The binder, a nanobody, covers a patch of helix, loop and strand on the BRCT domain of DNA ligase from Coxiella burnetii, where tyrosines and aliphatic side chains lie among charged ones.

Target sequence: VVKSEIAGKTFVLTGALKSLTREEAEEKIERSGGKATSSVSKNTDYVIVGENPGSKYEKAKALGISLIDEEAFLKLLKS

Starting binder: EVQLVESGGGLVQPGGSLRLSCAASGRTSSIGLMAWYRQAPGKGRELVAGILSSGTTMYADSVKGRFTISRDNAKNTLYLQMNSLRPEDTAVYYCAADLRIRRGGIPVTLTRKQYWGQGTLVTVSS

Here is the predicted structure of the unmutated complex.
């Protein structure tokens, strides 16, 4: 029933992913009906946390934005 | 409920090492992220290092290459190995945990409500 958790959702990527480049991840989000942005805001639905994330991780925590790791993100792409 | 208890702080000379521990108890299976923060006198708390339940690690730039975060899931214990300590590392170090839920079958770490330990003091001084 949940066809895609990505459709209609806004994502911010922080850090380095192991299996995808930033560009590949952003493209896959957009193909699935989501939106990839460069800044965390209160409208952000998820922050995707890769290795060595920067200030976006702390901003996500300050704004109460949910976090997912790369493995969880890849599972979202397959749903 | 999650309770966190830090230990391992103390006085150390510059260039020295310490290992901090944080024992988690309670509903530990719901923890999605554990992290070390620190707060120097007169400053806000800052992230030092974090580790997701998947094993993904994060470090502040100021500690990269010197500090190592690790987690023993069987013991529900978070560690911070601090090497090459400097006077600017002096702070109270706090253990923190964020809960994980499953949303649509996907593990999601919630950041709105954190659990915190009481802190352990690390002093780096000659």
């Amino acid at each position: 029933v949940v066809k895609s958790e990505i459709a209609g959702k806004t994502f911010v990527l922080t850090g380095a992913l192991k299996s995808l480049t930033r560009e590949e991840a952003e493209e896959k989000i957009e193909r699935s009906g989501g939106k990839a942005t460069s800044s965390v805001s209160k409208n952000t639905d998820y922050v995707i946390v890769g290795e060595n994330p920067g200030s976006k991780y702390e901003k996500a925590k300050a704004l109460g934005i949910s976090l997912i790791d790369e493995e969880a993100f890849l599972k979202l792409l397959k749903s | 409920e999650v309770q966190l208890v830090e230990s391992g702080g103390g006085l150390v000379q510059p260039g020295g090492s310490l290992r901090l521990s944080c024992a988690a108890s309670g509903r530990t299976s719901s923890i999605g992220l554990m992290a070390w923060y620190r707060q120097a006198p007169g400053k806000g708390r800052e992230l030092v290092a974090g580790i997701l339940s998947s094993g993904t690690t994060m470090y502040a730039d100021s500690v990269k290459g010197r500090f190592t975060i690790s987690r023993d899931n069987a013991k529900n214990t978070l560690y911070l190995q601090m090497n090459s300590l400097r006077p600017e590392d002096t702070a109270v170090y706090y253990c923190a945990a964020d809960l994980r839920i499953r949303r649509g079958g996907i593990p999601v770490t919630l950041t709105r409500k954190q659990y915190w330990g009481q802190g352990t003091l690390v002093t780096v001084s000659s």

Every structure and outcome here comes from prediction, not measurement. Numbering is sequential along each chain, with no antibody scheme, and residues belong to the binder unless marked as the target's. Each step mutates the incumbent, the best design so far.

## Step 1: S54N+V108Y

In CDR2, S54 hydrogen-bonds to target D69; in CDR3, V108 rests against target Y46 and I68. What is the impact of S54N+V108Y on binding strength?

Predicted strength decreases sharply, and the starting design stays. The variant has no reliable pose. Either larger side chain may crowd its site.

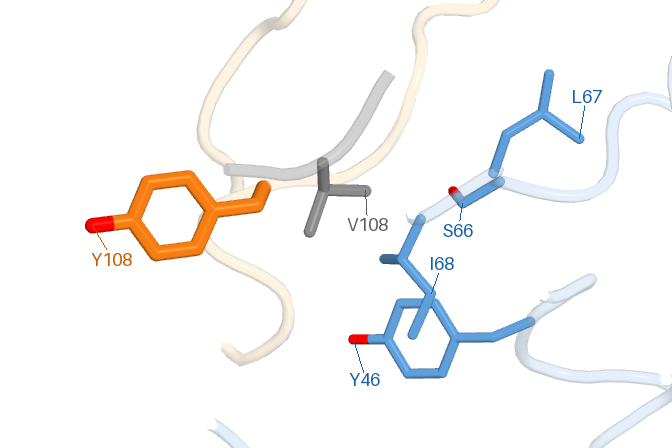
V108Y overlaid on the earlier pose, with the old side chain gray, the new one orange, and target Y46, S66, L67 and I68 blue. These views use one predicted model apiece and draw its polar contacts as dashes; the description keeps to bonds found in a majority of the models.

## Step 2: M58F+T109V

M58 in CDR2 contacts target V49, P53 and Y57, while T109 in CDR3 pairs backbone to backbone with target L67. Does M58F+T109V weaken or strengthen binding?

It strengthens predicted binding, and both mutations carry forward. F58 lies against target P53 and Y57; V109 keeps the backbone hydrogen bond and adds packing against target L67. Either nonpolar contact could explain the gain.

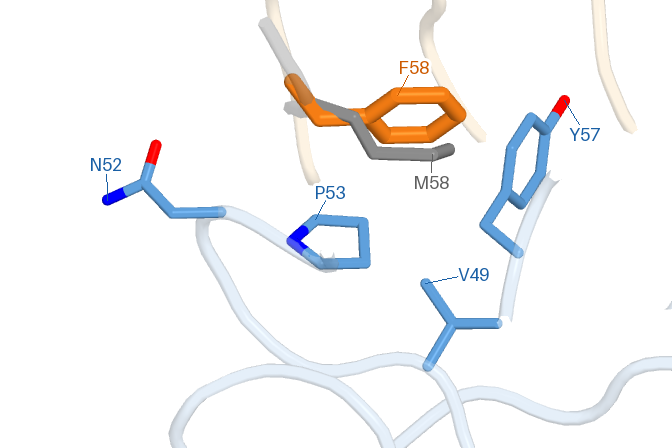
M58F with target V49, N52, P53 and Y57.

## Step 3: S54H+G105M

S54 bonds to target D69, and G105 in CDR3 has no stable partner. Suppose S54H+G105M were introduced: what would happen to binding?

It would probably weaken greatly, as modelled, so the incumbent stands. No dependable pose emerges. Histidine may be too bulky, or CDR3 may need glycine's flexibility.

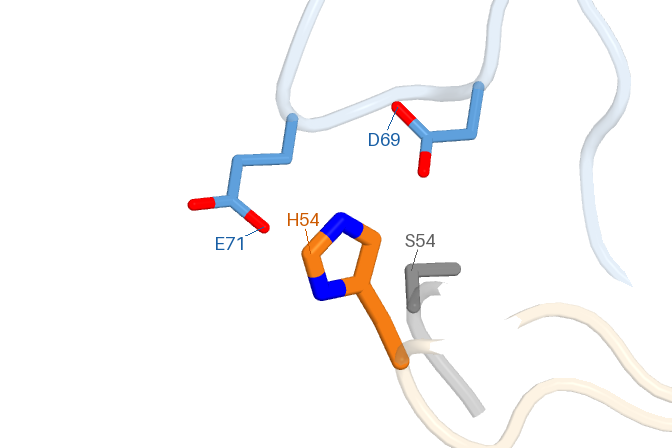
S54H with target D69 and E71.

## Step 4: T56Q

T56 in CDR2 makes no lasting contact with the target. Gain, loss or no change from T56Q?

A predicted gain, and the mutation is kept. Q56 hydrogen-bonds to the backbone of target V49 and E70. Its longer side chain apparently reaches polar groups that threonine cannot.

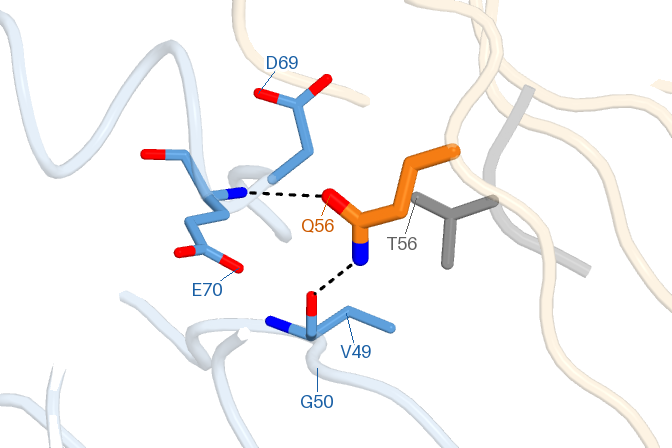
T56Q with target V49, G50, D69 and E70.

## Step 5: V109Q+T111W

V109 holds target L67. Nearby in CDR3, T111 nestles against target K61, G64 and L67 and bonds to the backbone of target I65. Does V109Q+T111W raise binding?

It doesn't; predicted binding falls steeply, and the pair is dropped. The binder's placement becomes uncertain. Tryptophan plausibly overfills threonine's niche while removing its hydroxyl, though Q109 may contribute.

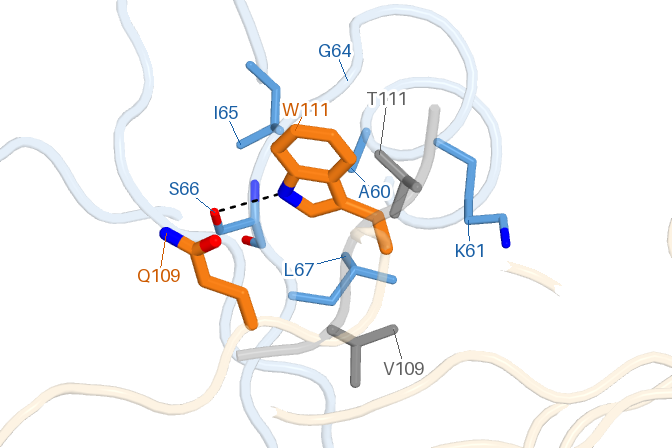
V109Q+T111W with target A60, K61, G64, I65, S66 and L67.

## Step 6: Y59V+I106W

Y59 in CDR2 grazes target N52, and I106 in CDR3 lies on a target helix at A72, K75 and L76. How does Y59V+I106W affect binding strength?

Computed strength decreases greatly, leaving the incumbent in place. There is no trustworthy pose to inspect. The helix face may not accommodate tryptophan, or Y59 may support CDR2.

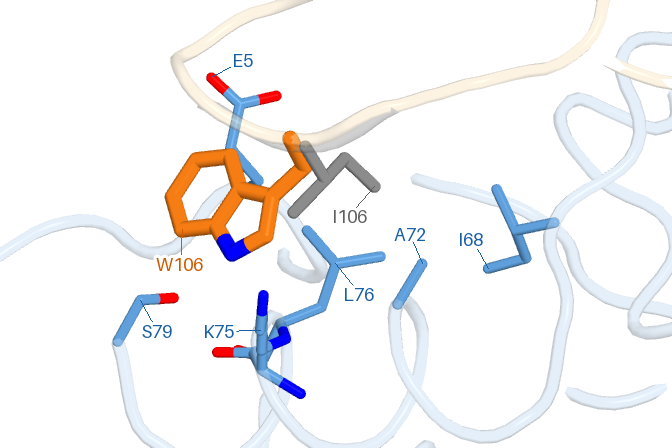
I106W with target E5, I68, A72, K75, L76 and S79.

## Step 7: R103L

R103 in CDR3 only brushes target Y46 and S66. Does R103L weaken or strengthen binding?

It weakens predicted binding severely and is discarded. No convincing pose remains. This lone mutation shows that the position matters, although arginine's faint contacts do not explain why.

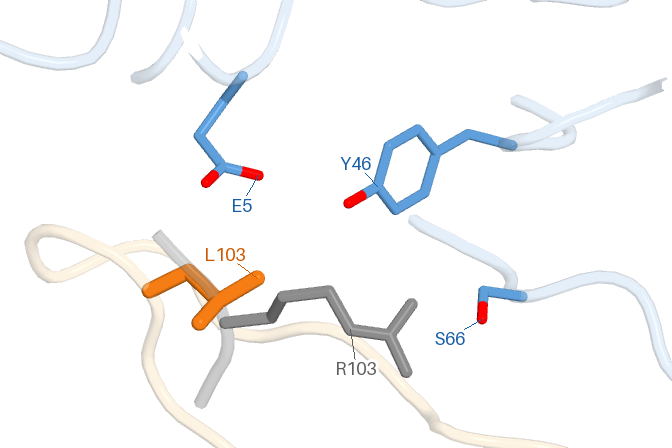
R103L with target E5, Y46 and S66.

## Step 8: F58M+D98W

In the incumbent, F58 covers target V49, P53 and Y57, and D98 in CDR3 forms a salt bridge with target K61. What would happen if F58M+D98W were introduced?

Binding would be expected to weaken greatly, so neither is kept. M58 retains target P53 and Y57 but not V49, W98 leans on target K61, and Q56 loses its bond to target E70. Losing the ring at 58 or adding bulk at 98 could be responsible.

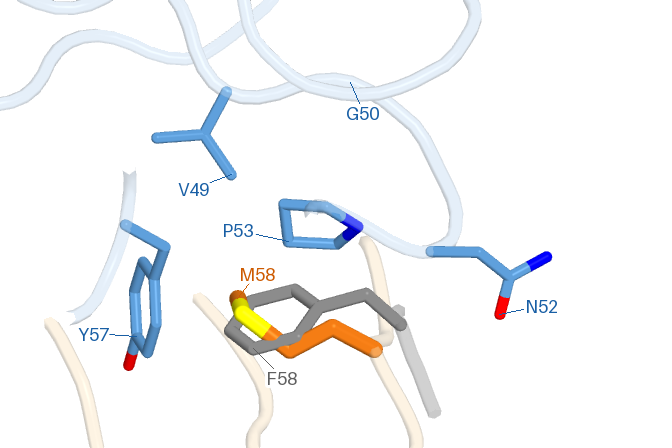
F58M with target V49, G50, N52, P53 and Y57.

## Step 9: V109D+R112D

V109 packs and bonds with target L67, while R112 in CDR3 skims target G64. Gain, loss or no change from V109D+R112D?

A large predicted loss; the incumbent holds. The variant cannot be placed with confidence. A carboxylate beside leucine is probably costly to desolvate, and the loop's shift toward negative charge may also hurt.

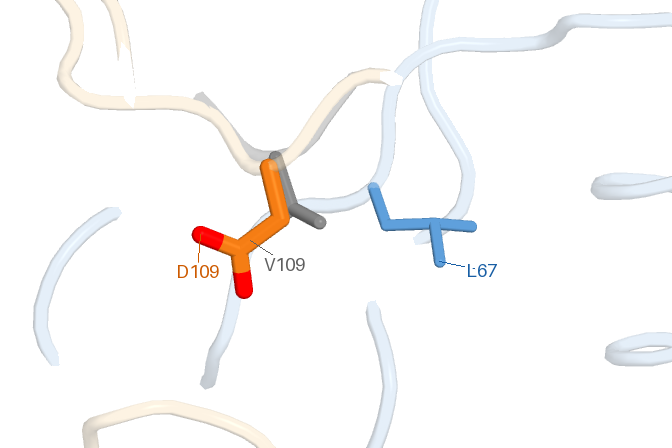
V109D with target L67.

## Step 10: S54G+R103K

S54 bonds to target D69, and R103 lightly meets target Y46 and S66. Does S54G+R103K raise binding?

It doesn't; it lowers modelled binding substantially and is set aside. G54 merely grazes target D69, and K103 brushes target E5 and Y46. Q56 gains contact with target G50 but loses its bond to target E70, and F58 leaves target V49. The missing serine hydroxyl may loosen CDR2, though lysine's effect cannot be separated.

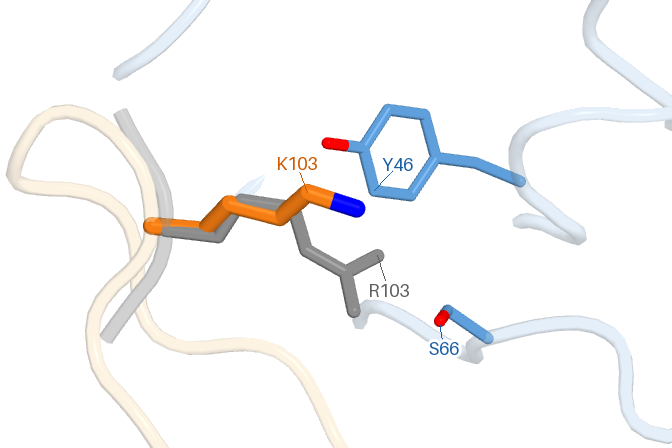
R103K with target Y46 and S66.

## Step 11: Y59K+R103L

Y59 has marginal contact with target N52, as R103 does with target Y46 and S66. What does Y59K+R103L do to binding strength?

Predicted strength decreases sharply, and the incumbent remains. K59 finds no steady partner, L103 just reaches target Y46, and Q56 loses its bond to target E70. R103L is damaging alone, so it may suffice to explain this loss.

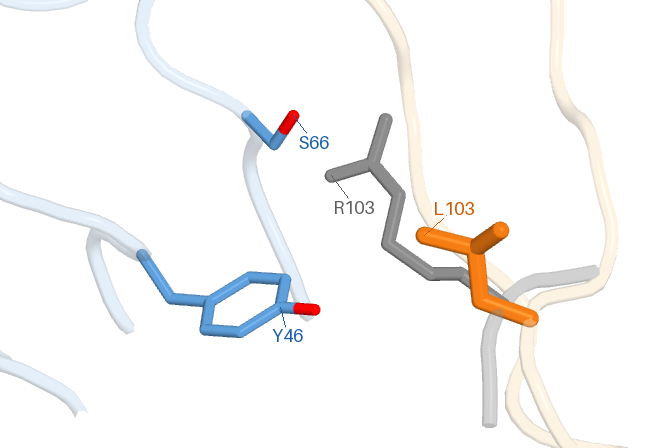
R103L with target Y46 and S66.

## Step 12: L52K+R103E

L52 in CDR2 rests against target D69, while R103 skirts target Y46 and S66. Does L52K+R103E weaken or strengthen binding?

It weakens computed binding greatly and is not retained. Lysine near aspartate might suggest a salt bridge, but no reliable pose supports one. Lost leucine packing or the charge reversal at 103 could be the cause.

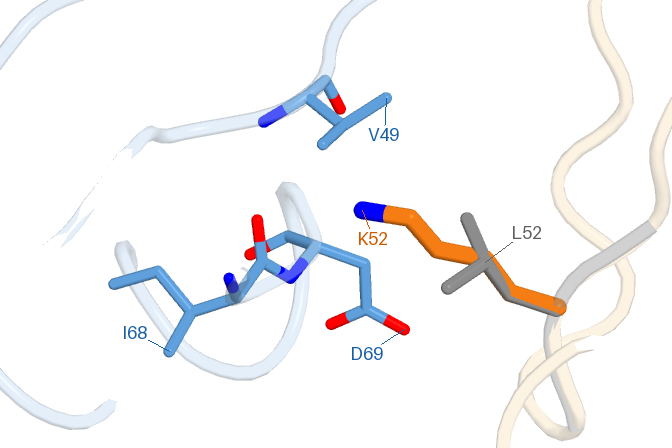
L52K overlaid on the earlier pose, with target V49, I68 and D69.

## Step 13: R103W+V109W

R103 sits at the edge of target Y46 and S66, and V109 lies along target L67. Suppose R103W+V109W were introduced: how would binding respond?

It is predicted to weaken severely, so the incumbent stays. The pose is unresolved. Two bulky rings may distort CDR3, although losing arginine could be enough.

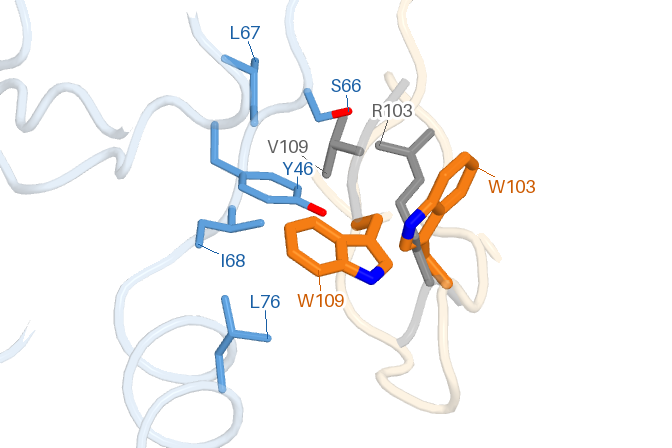
R103W+V109W with target Y46, S66, L67, I68 and L76.

## Step 14: D98L+Q114A

D98 makes its salt bridge with target K61, which Q114 in CDR3 touches only lightly. Gain, loss or no change from D98L+Q114A?

A predicted gain, making this the incumbent. L98 grazes target Y57 and L67, A114 has no stable contact, and L33 in CDR1 loses its packing against target Y57. These contacts do not readily explain the gain. Perhaps leucine suits the partly nonpolar surroundings better than a charge does.

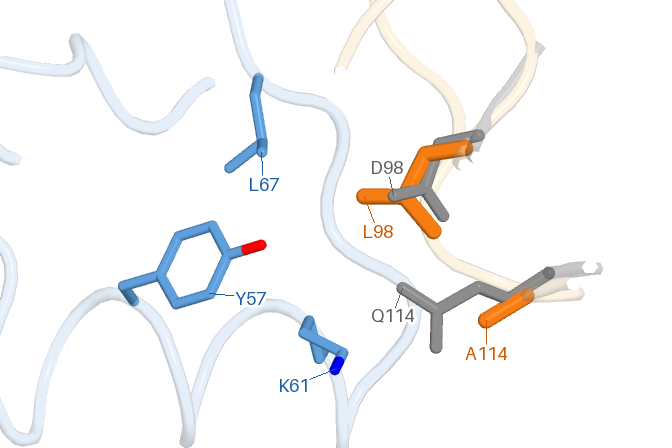
D98L+Q114A with target Y57, K61 and L67.

## Step 15: F58I

F58 spans target V49, P53 and Y57. Does F58I raise binding?

It doesn't; predicted binding drops steeply, and F58 stays. I58 keeps target P53 and Y57 but loses target V49. New contacts arise elsewhere: L33 with target Y57, L47 with target E58, and Q56 with the backbone of target G50. A flat aromatic ring likely fits this patch better than a branched chain.

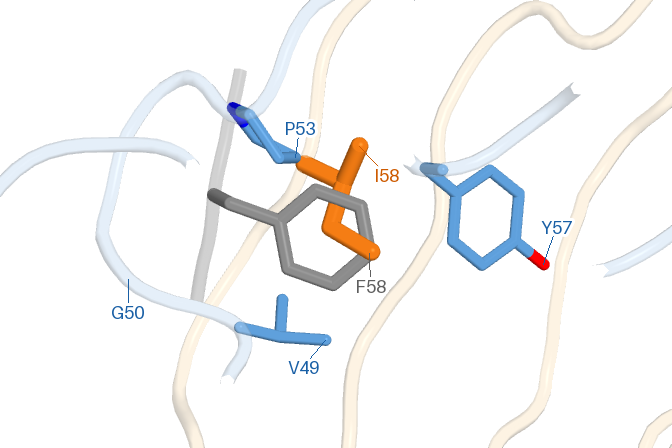
F58I with target V49, G50, P53 and Y57.

## Step 16: Y59F+R103E

Y59 now brushes target E51 and P53, and R103 hydrogen-bonds to target S66. What is the impact of Y59F+R103E on binding strength?

Modelled strength decreases greatly, and the pair is dropped. F59 has no lasting contact, while E103 bonds to target Y46. Q56 trades target E70 for G50, F58 leaves target V49, and I106 meets target E5. Framework Y37 exchanges its hydrogen bond to target K61 for packing. The charge reversal may unsettle the interface, though the lost tyrosine hydroxyl could matter too.

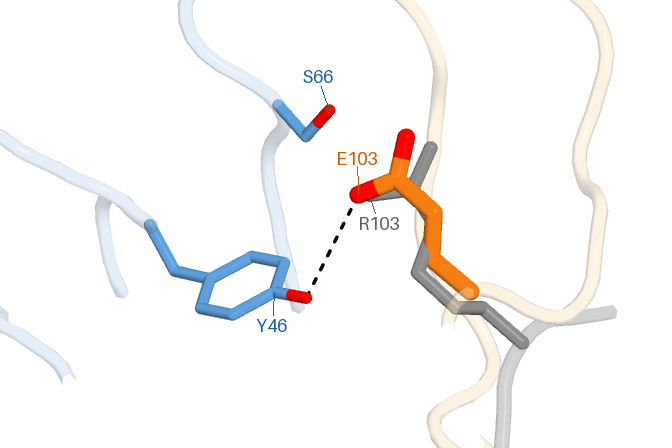
R103E with target Y46 and S66.

## Step 17: P107S+A114Q

P107 in CDR3 sits against target A72, and A114 has no steady partner. Does P107S+A114Q weaken or strengthen binding?

It strengthens predicted binding, and both mutations join the incumbent. S107 lightly touches target I68 and A72, the restored Q114 hydrogen-bonds to target K61, and R103 loses its bond to target S66. The new bond or a less constrained loop may account for the gain.

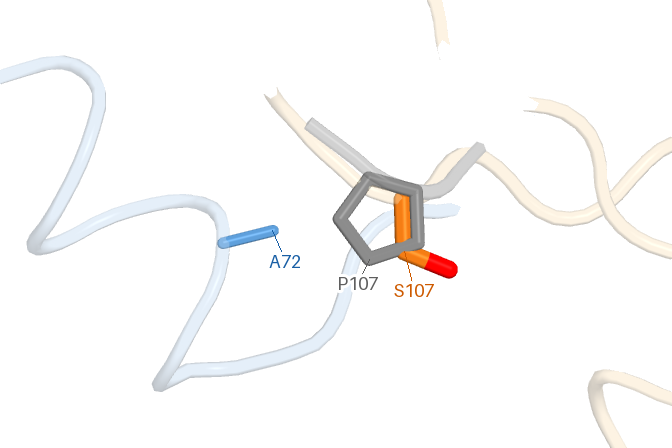
P107S with target A72.

## Step 18: L98V

L98 makes glancing contact with target Y57 and L67. What would happen to binding if L98V were introduced?

It would be expected to weaken greatly, so L98 stays. V98 grazes only target Y57, which gains a hydrogen bond from Y37 but loses its packing with F58. The shorter, beta-branched valine may shift how the binder seats around that tyrosine.

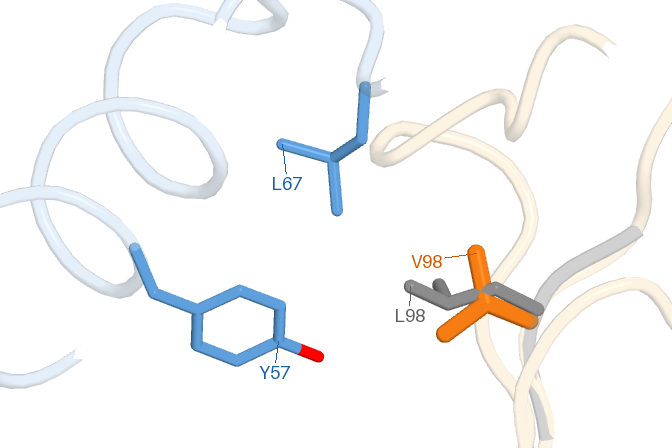
L98V with target Y57 and L67.

## What this target wants

The best design comes from step 17 and carries T56Q+M58F+D98L+P107S+T109V. Its predicted binding is far better than the starting design's, and its interface is modelled with confidence.

Final binder: EVQLVESGGGLVQPGGSLRLSCAASGRTSSIGLMAWYRQAPGKGRELVAGILSSGQTFYADSVKGRFTISRDNAKNTLYLQMNSLRPEDTAVYYCAALLRIRRGGISVVLTRKQYWGQGTLVTVSS

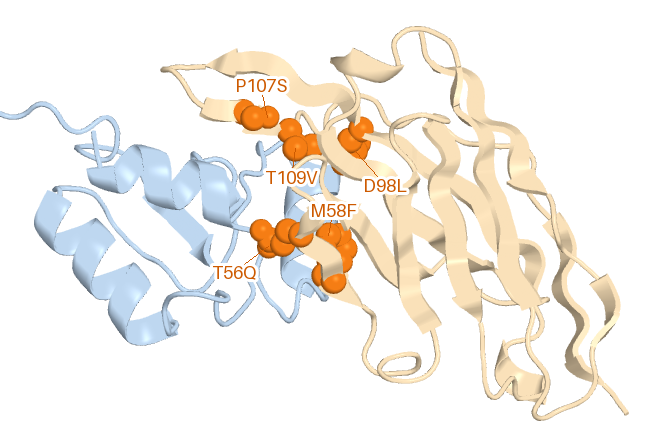
The whole final complex, with the target pale blue, the binder pale orange, and side chains that differ from the start as orange spheres.

In CDR2, the predictions favor an aromatic F58 over target V49, P53 and Y57, and a long polar Q56 that reaches the backbone of target V49 and E70. L52 and the small hydroxyl-bearing S54 meet target D69. The framework adds L47 against target P53 and Y57, with hydrogen bonds from Y37 to target E58 and K61 and from K64 to target N52.

In CDR3, they favor modest aliphatic side chains: I106 on the target helix, V108 on target Y46, and V109 on target L67. Hydrogen bonds tie V109 and T111 to the target backbone and Q114 to target K61. Leucine at 98 and arginine at 103 are preferred despite their sparse contacts.

The clearest mutations to avoid are F58I, L98V and R103L, each a large predicted loss alone. The predictions also disfavor bulky aromatics along CDR3, acidic residues at 103, 109 or 112, and replacements for S54, though that evidence comes only from paired mutations.